# Mutating a minibinder against a DUF4251 protein

The target is a DUF4251 domain-containing protein from Bacteroidales, possibly one domain of a longer chain. Its site is built mostly from strands and loops, and mixes greasy, polar and charged side chains.

Target sequence: MHRKTLILLMLFASLTGAAQTTNKSTTTSGQNQEIITLLSKIDTLMAINNELLEHLEINTSLKGRYKLYKTDNIYTFLQLDTKTGKIDQVQWSLDSDKEGSMTINSDDLSFGMGYGSGSFELYPTQNIYQFILIDKTDGRKWHVQWGLSETKRWIRRMY

Starting binder, a helical chain of 63 residues: MTKEEKLQQQNVLGNIHNAKKEFKASGESTDELDELEDAVEEAESAEEIIELVEDFVSDYLNQ

Here is the predicted structure of the unmutated complex.
Amino acid sequence: MHRKTLILLMLFASLTGAAQTTNKSTTTSGQNQEIITLLSKIDTLMAINNELLEHLEINTSLKGRYKLYKTDNIYTFLQLDTKTGKIDQVQWSLDSDKEGSMTINSDDLSFGMGYGSGSFELYPTQNIYQFILIDKTDGRKWHVQWGLSETKRWIRRMY
Amino acid sequence: MTKEEKLQQQNVLGNIHNAKKEFKASGESTDELDELEDAVEEAESAEEIIELVEDFVSDYLNQ
Repeated sequence: MHRKTLILLMLFASLTGAAQTTNKSTTTSGQNQEIITLLSKIDTLMAINNELLEHLEINTSLKGRYKLYKTDNIYTFLQLDTKTGKIDQVQWSLDSDKEGSMTINSDDLSFGMGYGSGSFELYPTQNIYQFILIDKTDGRKWHVQWGLSETKRWIRRMY
Repeated sequence: MTKEEKLQQQNVLGNIHNAKKEFKASGESTDELDELEDAVEEAESAEEIIELVEDFVSDYLNQ
């Protein structure tokens, strides 16, 4: 199949979904004070460690969290929340009536565990509409499709 | 047109732009794609856009 024919068929395929509109303790006084002091130091060190972990987690979670992926359609990007795997189709236009954002995946694919920004990544295929989403922390993968209508915008797990 | 239909129109125009790039890269005229683009820009509904594109693709494949 010629590349031009494939591109034209992809233009047609993007429209058929819209036309169909559908899915498819203590021991003694002195020892007690020493033990109490040691326990207090342990509690302090644990509190400092937890605070450091929260700062590291916050910085990892927020730095570079959202990423825009170019598509072969000049007006269309995919926005990925790299922490959660949530995906939106983003369209721009010089005419504000013709631009907007449309949901592809609204689910937190990390299930709230939140290992941080950069956990999820989108990989384009040679099919203009098809992307692969991967969770780089565990290797789970999803087939992602963007498109003109809600029935053409979907995500499904690849096993 | 509704907001959804306007989004669909813009998306179709983006696909036509991509097709024109491929036609140019292969040395083919984009005149017929330019006419489709103009018709899609002036369409009053998503149904009209679908018919325009279906007719174009059908005509192209039956050459």

Every structure and binding change here is a computational prediction, not an observation. Each step mutates the working design, the best binder so far. Mutated positions always belong to the binder.

## Step 1

Q: Does N11→W + Y60→E improve predicted binding?

A: No, it is a regression. The first mutation puts a bulky ring on helix 1, and the second trades a helix 3 ring for an acid. Neither this variant nor the starting design docks convincingly, so contacts cannot explain the loss.

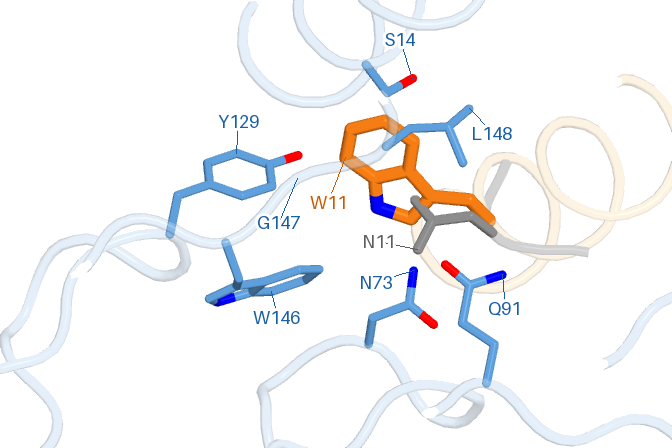
N11→W near target N73, Q91 and L148, with the old side chain gray, the new one orange and target residues blue. In every panel, a dashed line is a polar contact in that particular model; a bond that most other predictions lack is treated as absent in the text.

## Step 2

Q: Does Q9→D + E28→K do anything to binding at all?

A: Not really, it is predicted to be neutral. Helix 1 gains a negative charge and a loop charge turns positive, but the binder's placement stays uncertain. The starting design stays.

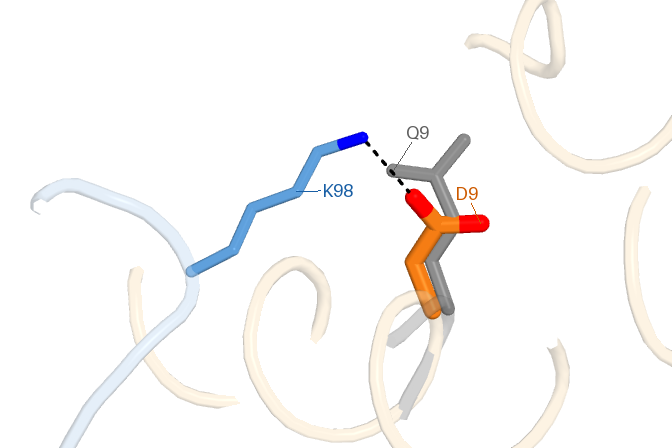
Q9→D with target K98.

## Step 3

Q: Would ordering G14→D give me a better binder?

A: No, a worse one is expected. Aspartate adds bulk and charge where helix 1 had no side chain. Crowding is conceivable, but there is no reliable pose to show it.

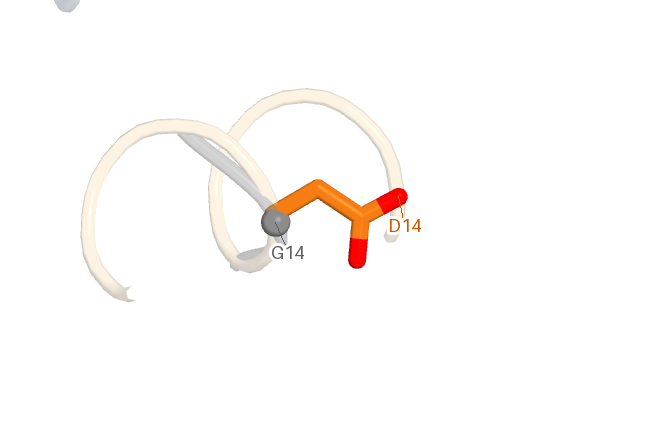
G14→D, with the old binder laid onto the new pose and no target residue close enough to draw.

## Step 4

Q: What is the verdict on F23→L + E54→F?

A: Detrimental, by prediction. Helix 1 loses an aromatic ring and helix 3 gains one in place of an acid. The complex remains poorly defined, and neither mutation can be singled out.

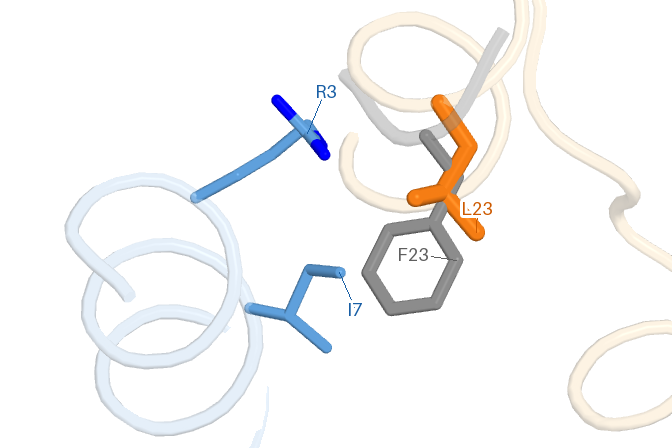
F23→L near target R3 and I7, with the old binder laid onto the new pose.

## Step 5

Q: Does I50→T cost us anything in binding?

A: No, predicted binding holds. The smaller, more polar threonine on helix 3 makes no lasting contact with the target. With nothing gained, I50 stays.

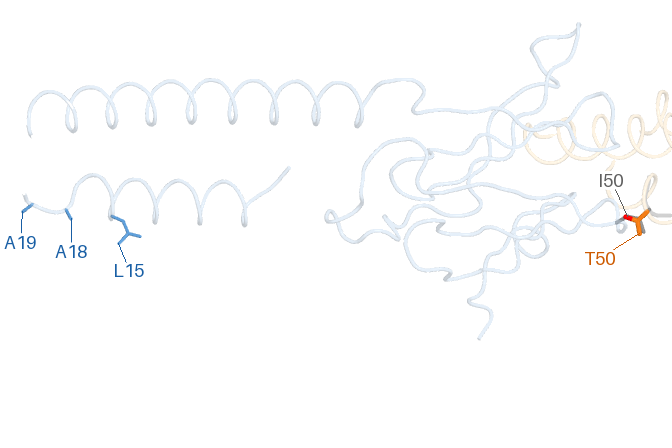
I50→T with target L15, A18 and A19.

## Step 6

Q: Is my colleague right that L13→F binds more poorly than the working design?

A: No, computed binding is comparable. This helix 1 side chain stays hydrophobic and grows into a ring, but the binder still finds no definite place on the target. L13 remains.

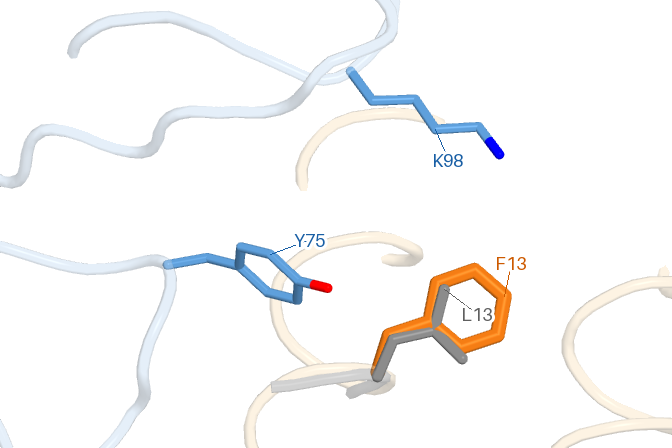
L13→F with target Y75 and K98.

## Step 7

Q: Does F23→D represent an improvement?

A: No, predicted binding is neither better nor worse. Swapping a greasy helix 1 ring for an acid is chemically drastic, yet docking is unresolved either way. The tie says little about this position, and F23 stays.

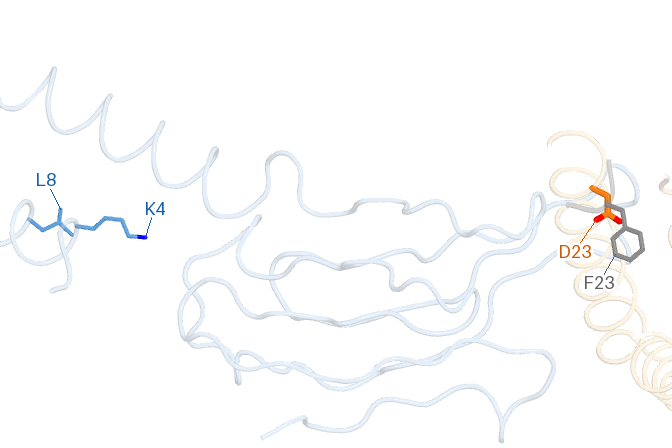
F23→D with target K4 and L8.

## Step 8

Q: Does L13→W + E22→W have any effect on binding?

A: Yes, it weakens modelled binding. Tryptophans offer broad surfaces for packing, but adding them to helix 1 yields no dependable interface. The cause of the drop is unclear.

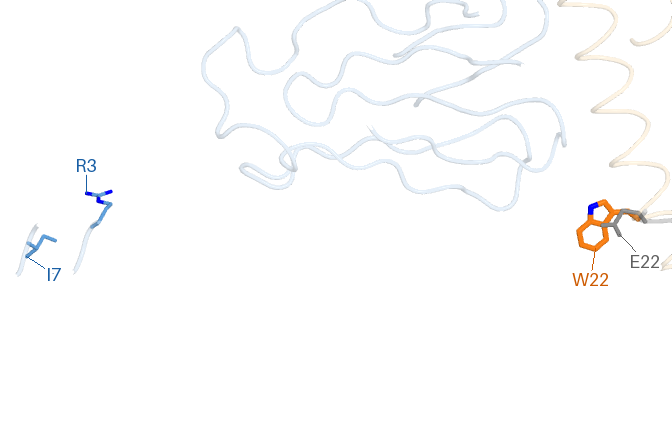
E22→W with target R3 and I7.

## Step 9

Q: Would ordering L7→F + Q10→M get me a better binder than I have now?

A: No, the prediction is a worse binder. Helix 1 gains a ring and loses an amide capable of hydrogen bonding. Without a trustworthy pose, the loss cannot be traced to either change.

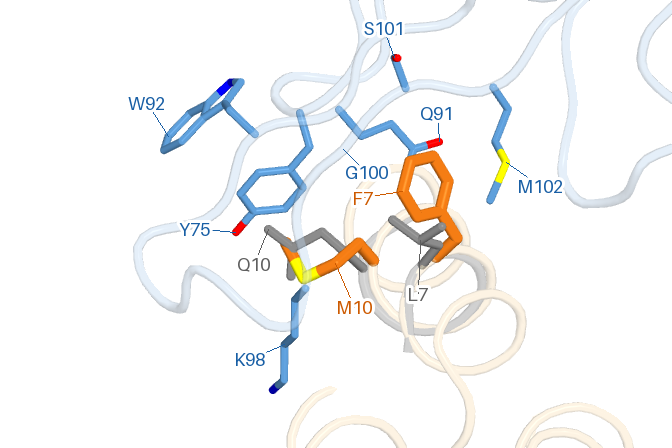
L7→F + Q10→M with target Y75, Q91, W92 and M102.

## Step 10

Q: What is the verdict on I50→L?

A: Neutral in the model. Leucine keeps the size and greasiness of this helix 3 residue and, like threonine, has no consistent partner on the target. The position appears to matter little for recognition, and I50 is retained.

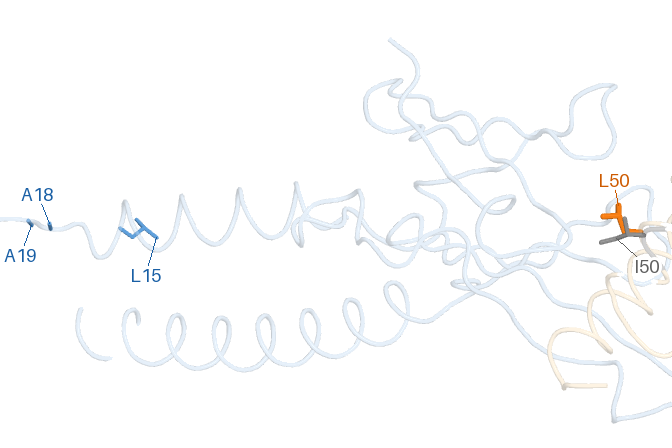
I50→L with target L15, A18 and A19.

## Step 11

Q: Does L7→K + L33→A cost us anything?

A: Yes, predicted binding is lost. One leucine, on helix 1, becomes charged, and another, on helix 2, shrinks. Either could remove useful hydrophobic packing, but the uncertain docking leaves that open. The starting design is still the working design.

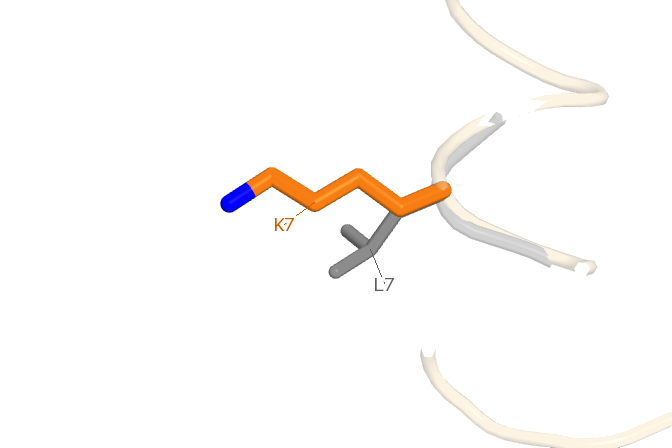
L7→K, with the old binder laid onto the new pose and no target residue within drawing range.

## Step 12

Q: My colleague thinks E4→T + N18→Y binds more poorly than the working design. Is that true?

A: No, it is predicted to bind more strongly. The binder now settles into a defined pose, with helix 1 along the site. Y18 rests against target D72 and I128, while T4 has no persistent contact.

A tyrosine ring offers more packing surface than asparagine, and its polar tip suits a partly charged patch. That makes Y18 the likelier contributor, although the mutations are not tested separately. Both enter the working design.

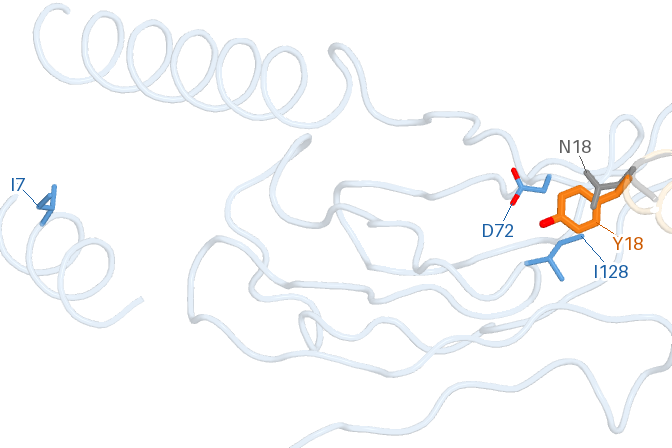
N18→Y with target I7, D72 and I128.

## Step 13

Q: Is Y18→I + S58→E an improvement?

A: No, a predicted regression. Y18 had been lying against target D72 and I128, whereas S58 on helix 3 had no regular partner, and the variant no longer docks reliably. Isoleucine may be too short and branched to stand in for the ring, though the new acid could also contribute. Y18 and S58 stay.

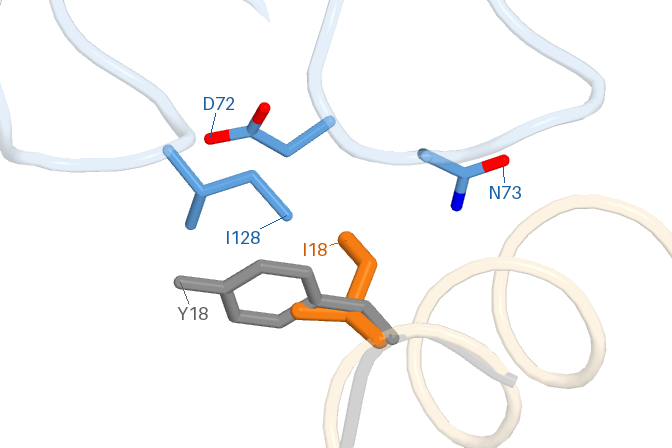
Y18→I near target D72, N73 and I128, with the variant laid onto the earlier design's pose.

## Step 14

Q: Does L7→F alone do anything to binding?

A: Not really, the computed effect is neutral. On helix 1, L7 sits against target E99 and M102 and makes a backbone hydrogen bond with target Q91. F7 keeps these and extends its packing to target Q91 and G100, and binder Q10 also comes to lean on Q91.

However, binder K3 loses its hydrogen bonds to the backbone of target S96, D97 and E99. The gains and losses plausibly cancel, and L7 is kept.

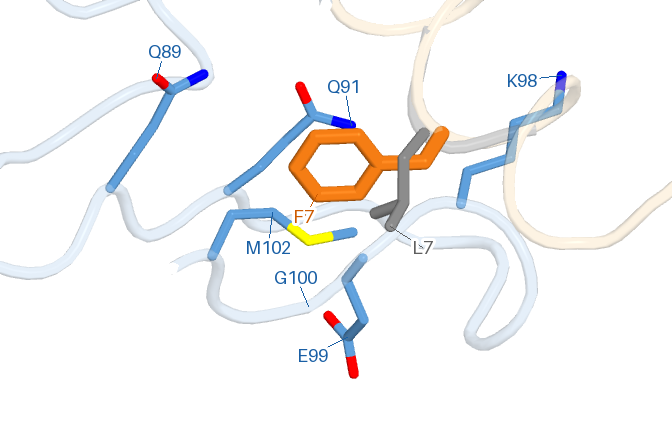
L7→F with target Q91, E99, G100 and M102.

## Step 15

Q: Would ordering L7→V + N15→T give me a better binder?

A: No, a far worse one is predicted. The defined pose disappears. Before, L7 met target E99 and M102, and N15 hydrogen bonded to target N73 and Y129.

Both replacements branch close to the backbone, which helices tend to disfavor. Valine may also fall short of M102, and threonine may not reproduce the amide's bonds. Their shares of the loss are unknown, and neither is kept.

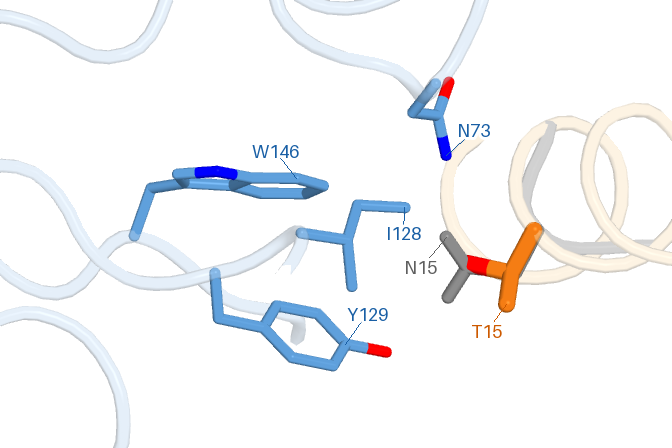
N15→T near target N73, Y129 and W146, with the variant laid onto the earlier design's pose.

## Step 16

Q: What is the verdict on L13→V + H17→W?

A: Strongly detrimental, according to the model. On helix 1, L13 only grazed target Y75, while H17 lay against target I74. After the change, the binder has no credible placement. Tryptophan may be too large beside I74, or valine may unsettle the helix. The working design is unchanged.

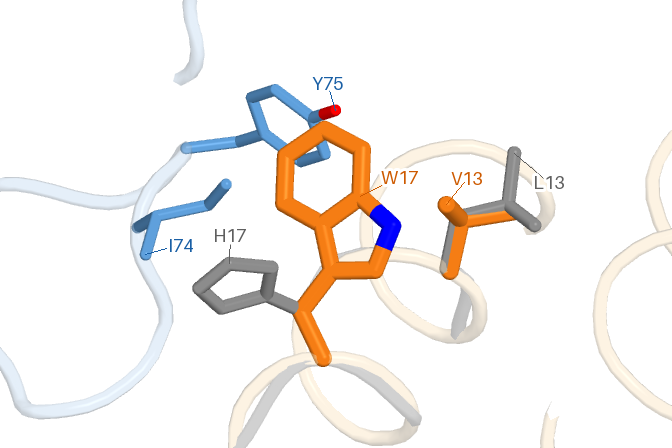
L13→V + H17→W near target I74 and Y75, with the variant laid onto the earlier design's pose.

## Step 17

Q: Does N11→A cost us anything in binding?

A: No, it brings a large predicted gain. N11, in the middle of helix 1, hydrogen bonded to target Q91 and touched target L148. Alanine gives up both and keeps only the backbone hydrogen bond with target N73. Binder Q8 also loses its packing against L148.

The contacts alone do not explain the gain. One inference is that this spot is cramped or costly for a polar group, so a small, helix-favoring residue seats better. The setback with tryptophan in step 1 is compatible with that, though it included another mutation. A11 joins the working design.

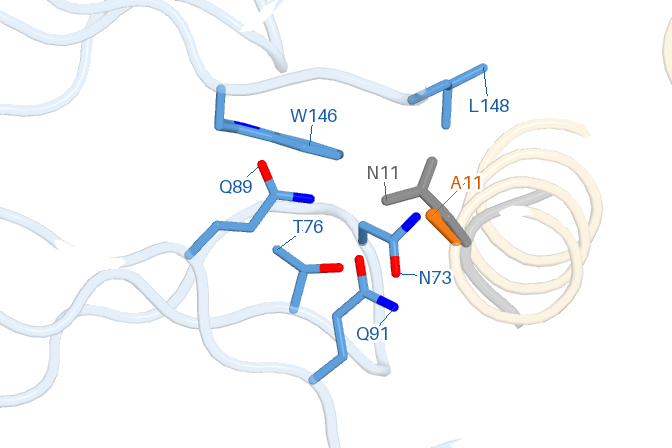
N11→A with target N73, Q91, W146 and L148.

## Step 18

Q: Is it true, as my colleague thinks, that K6→E binds more poorly than the working design?

A: Yes, the prediction sides with your colleague. K6, early in helix 1, packs against target D97 and K98 and forms a salt bridge with D97. Glutamate loses D97 and bridges to K98 instead, while binder Q9 gains a hydrogen bond to K98.

A replacement salt bridge need not be an equal one. The new acid may be repelled by D97, which lysine complemented. K6 stays.

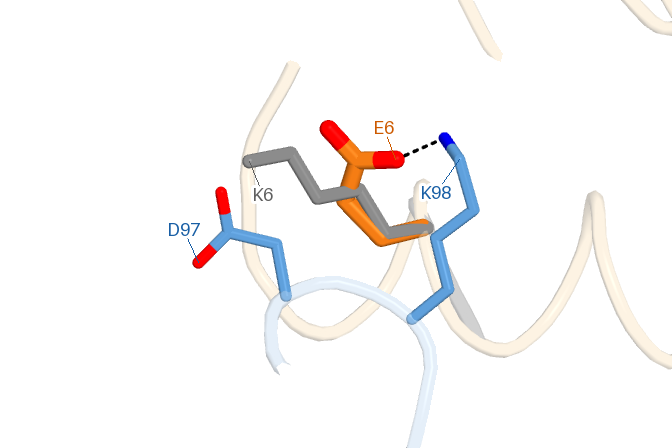
K6→E near target D97 and K98, with the old binder laid onto the new pose.

## Step 19

Q: Does L7→F + Q8→D represent an improvement in binding?

A: Yes, a predicted improvement. L7 lay against target E99, G100 and M102. F7 leaves E99 and spreads across target Q89, Q91, G100, S101, M102 and R153, preserving the backbone hydrogen bond with Q91. Q8 only brushed target L148 and S149, whereas D8 packs against L148 and forms a salt bridge with R153. Binder T4 now meets target M102, and binder A11 meets L148.

The flat ring seems suited to this strand surface, and the acid complements the arginine. F7 alone was neutral in step 14, so D8 may be decisive, but that comparison predates A11 and D8 is never tried alone. Both mutations are kept.

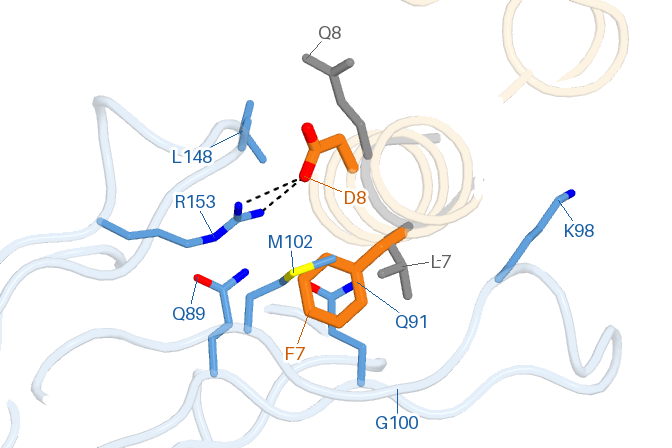
L7→F + Q8→D with target Q89, Q91, M102, L148 and R153.

## What this target wants

The best design is that of step 19, carrying E4→T + L7→F + Q8→D + N11→A + N18→Y. It has a well-defined modelled interface and is predicted to bind far better than the start.

Final sequence: MTKTEKFDQQAVLGNIHYAKKEFKASGESTDELDELEDAVEEAESAEEIIELVEDFVSDYLNQ

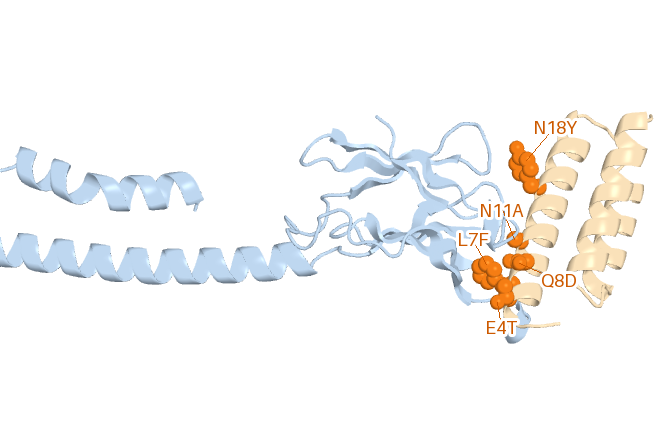
The whole final complex, with the target pale blue, the binder pale orange and side chains that differ from the start as orange spheres.

The predictions favor an interface carried by binder helix 1. The clearest preferences, each tested alone, are for a small alanine at position 11 and for lysine at position 6, facing target D97. With less certainty, they favor a large hydrophobic residue at 7 over the strands around target M102, an acid at 8 for target R153, and tyrosine at 18 against target D72 and I128.

The modelled interface also uses amides. Binder Q10 packs against target Y75, S93 and K98 and hydrogen bonds to S93 and the W92 backbone, while binder N15 bonds to target N73 and Y129. Binder T4, V12 and H17 add packing against target M102, L148 and I74, respectively. None of these is tested alone.

The predictions argue against an acid at binder position 6 and a return to asparagine at 11. The largest predicted losses come from L7→V + N15→T and L13→V + H17→W, so those combinations are best avoided, even though the responsible mutation in each is unresolved.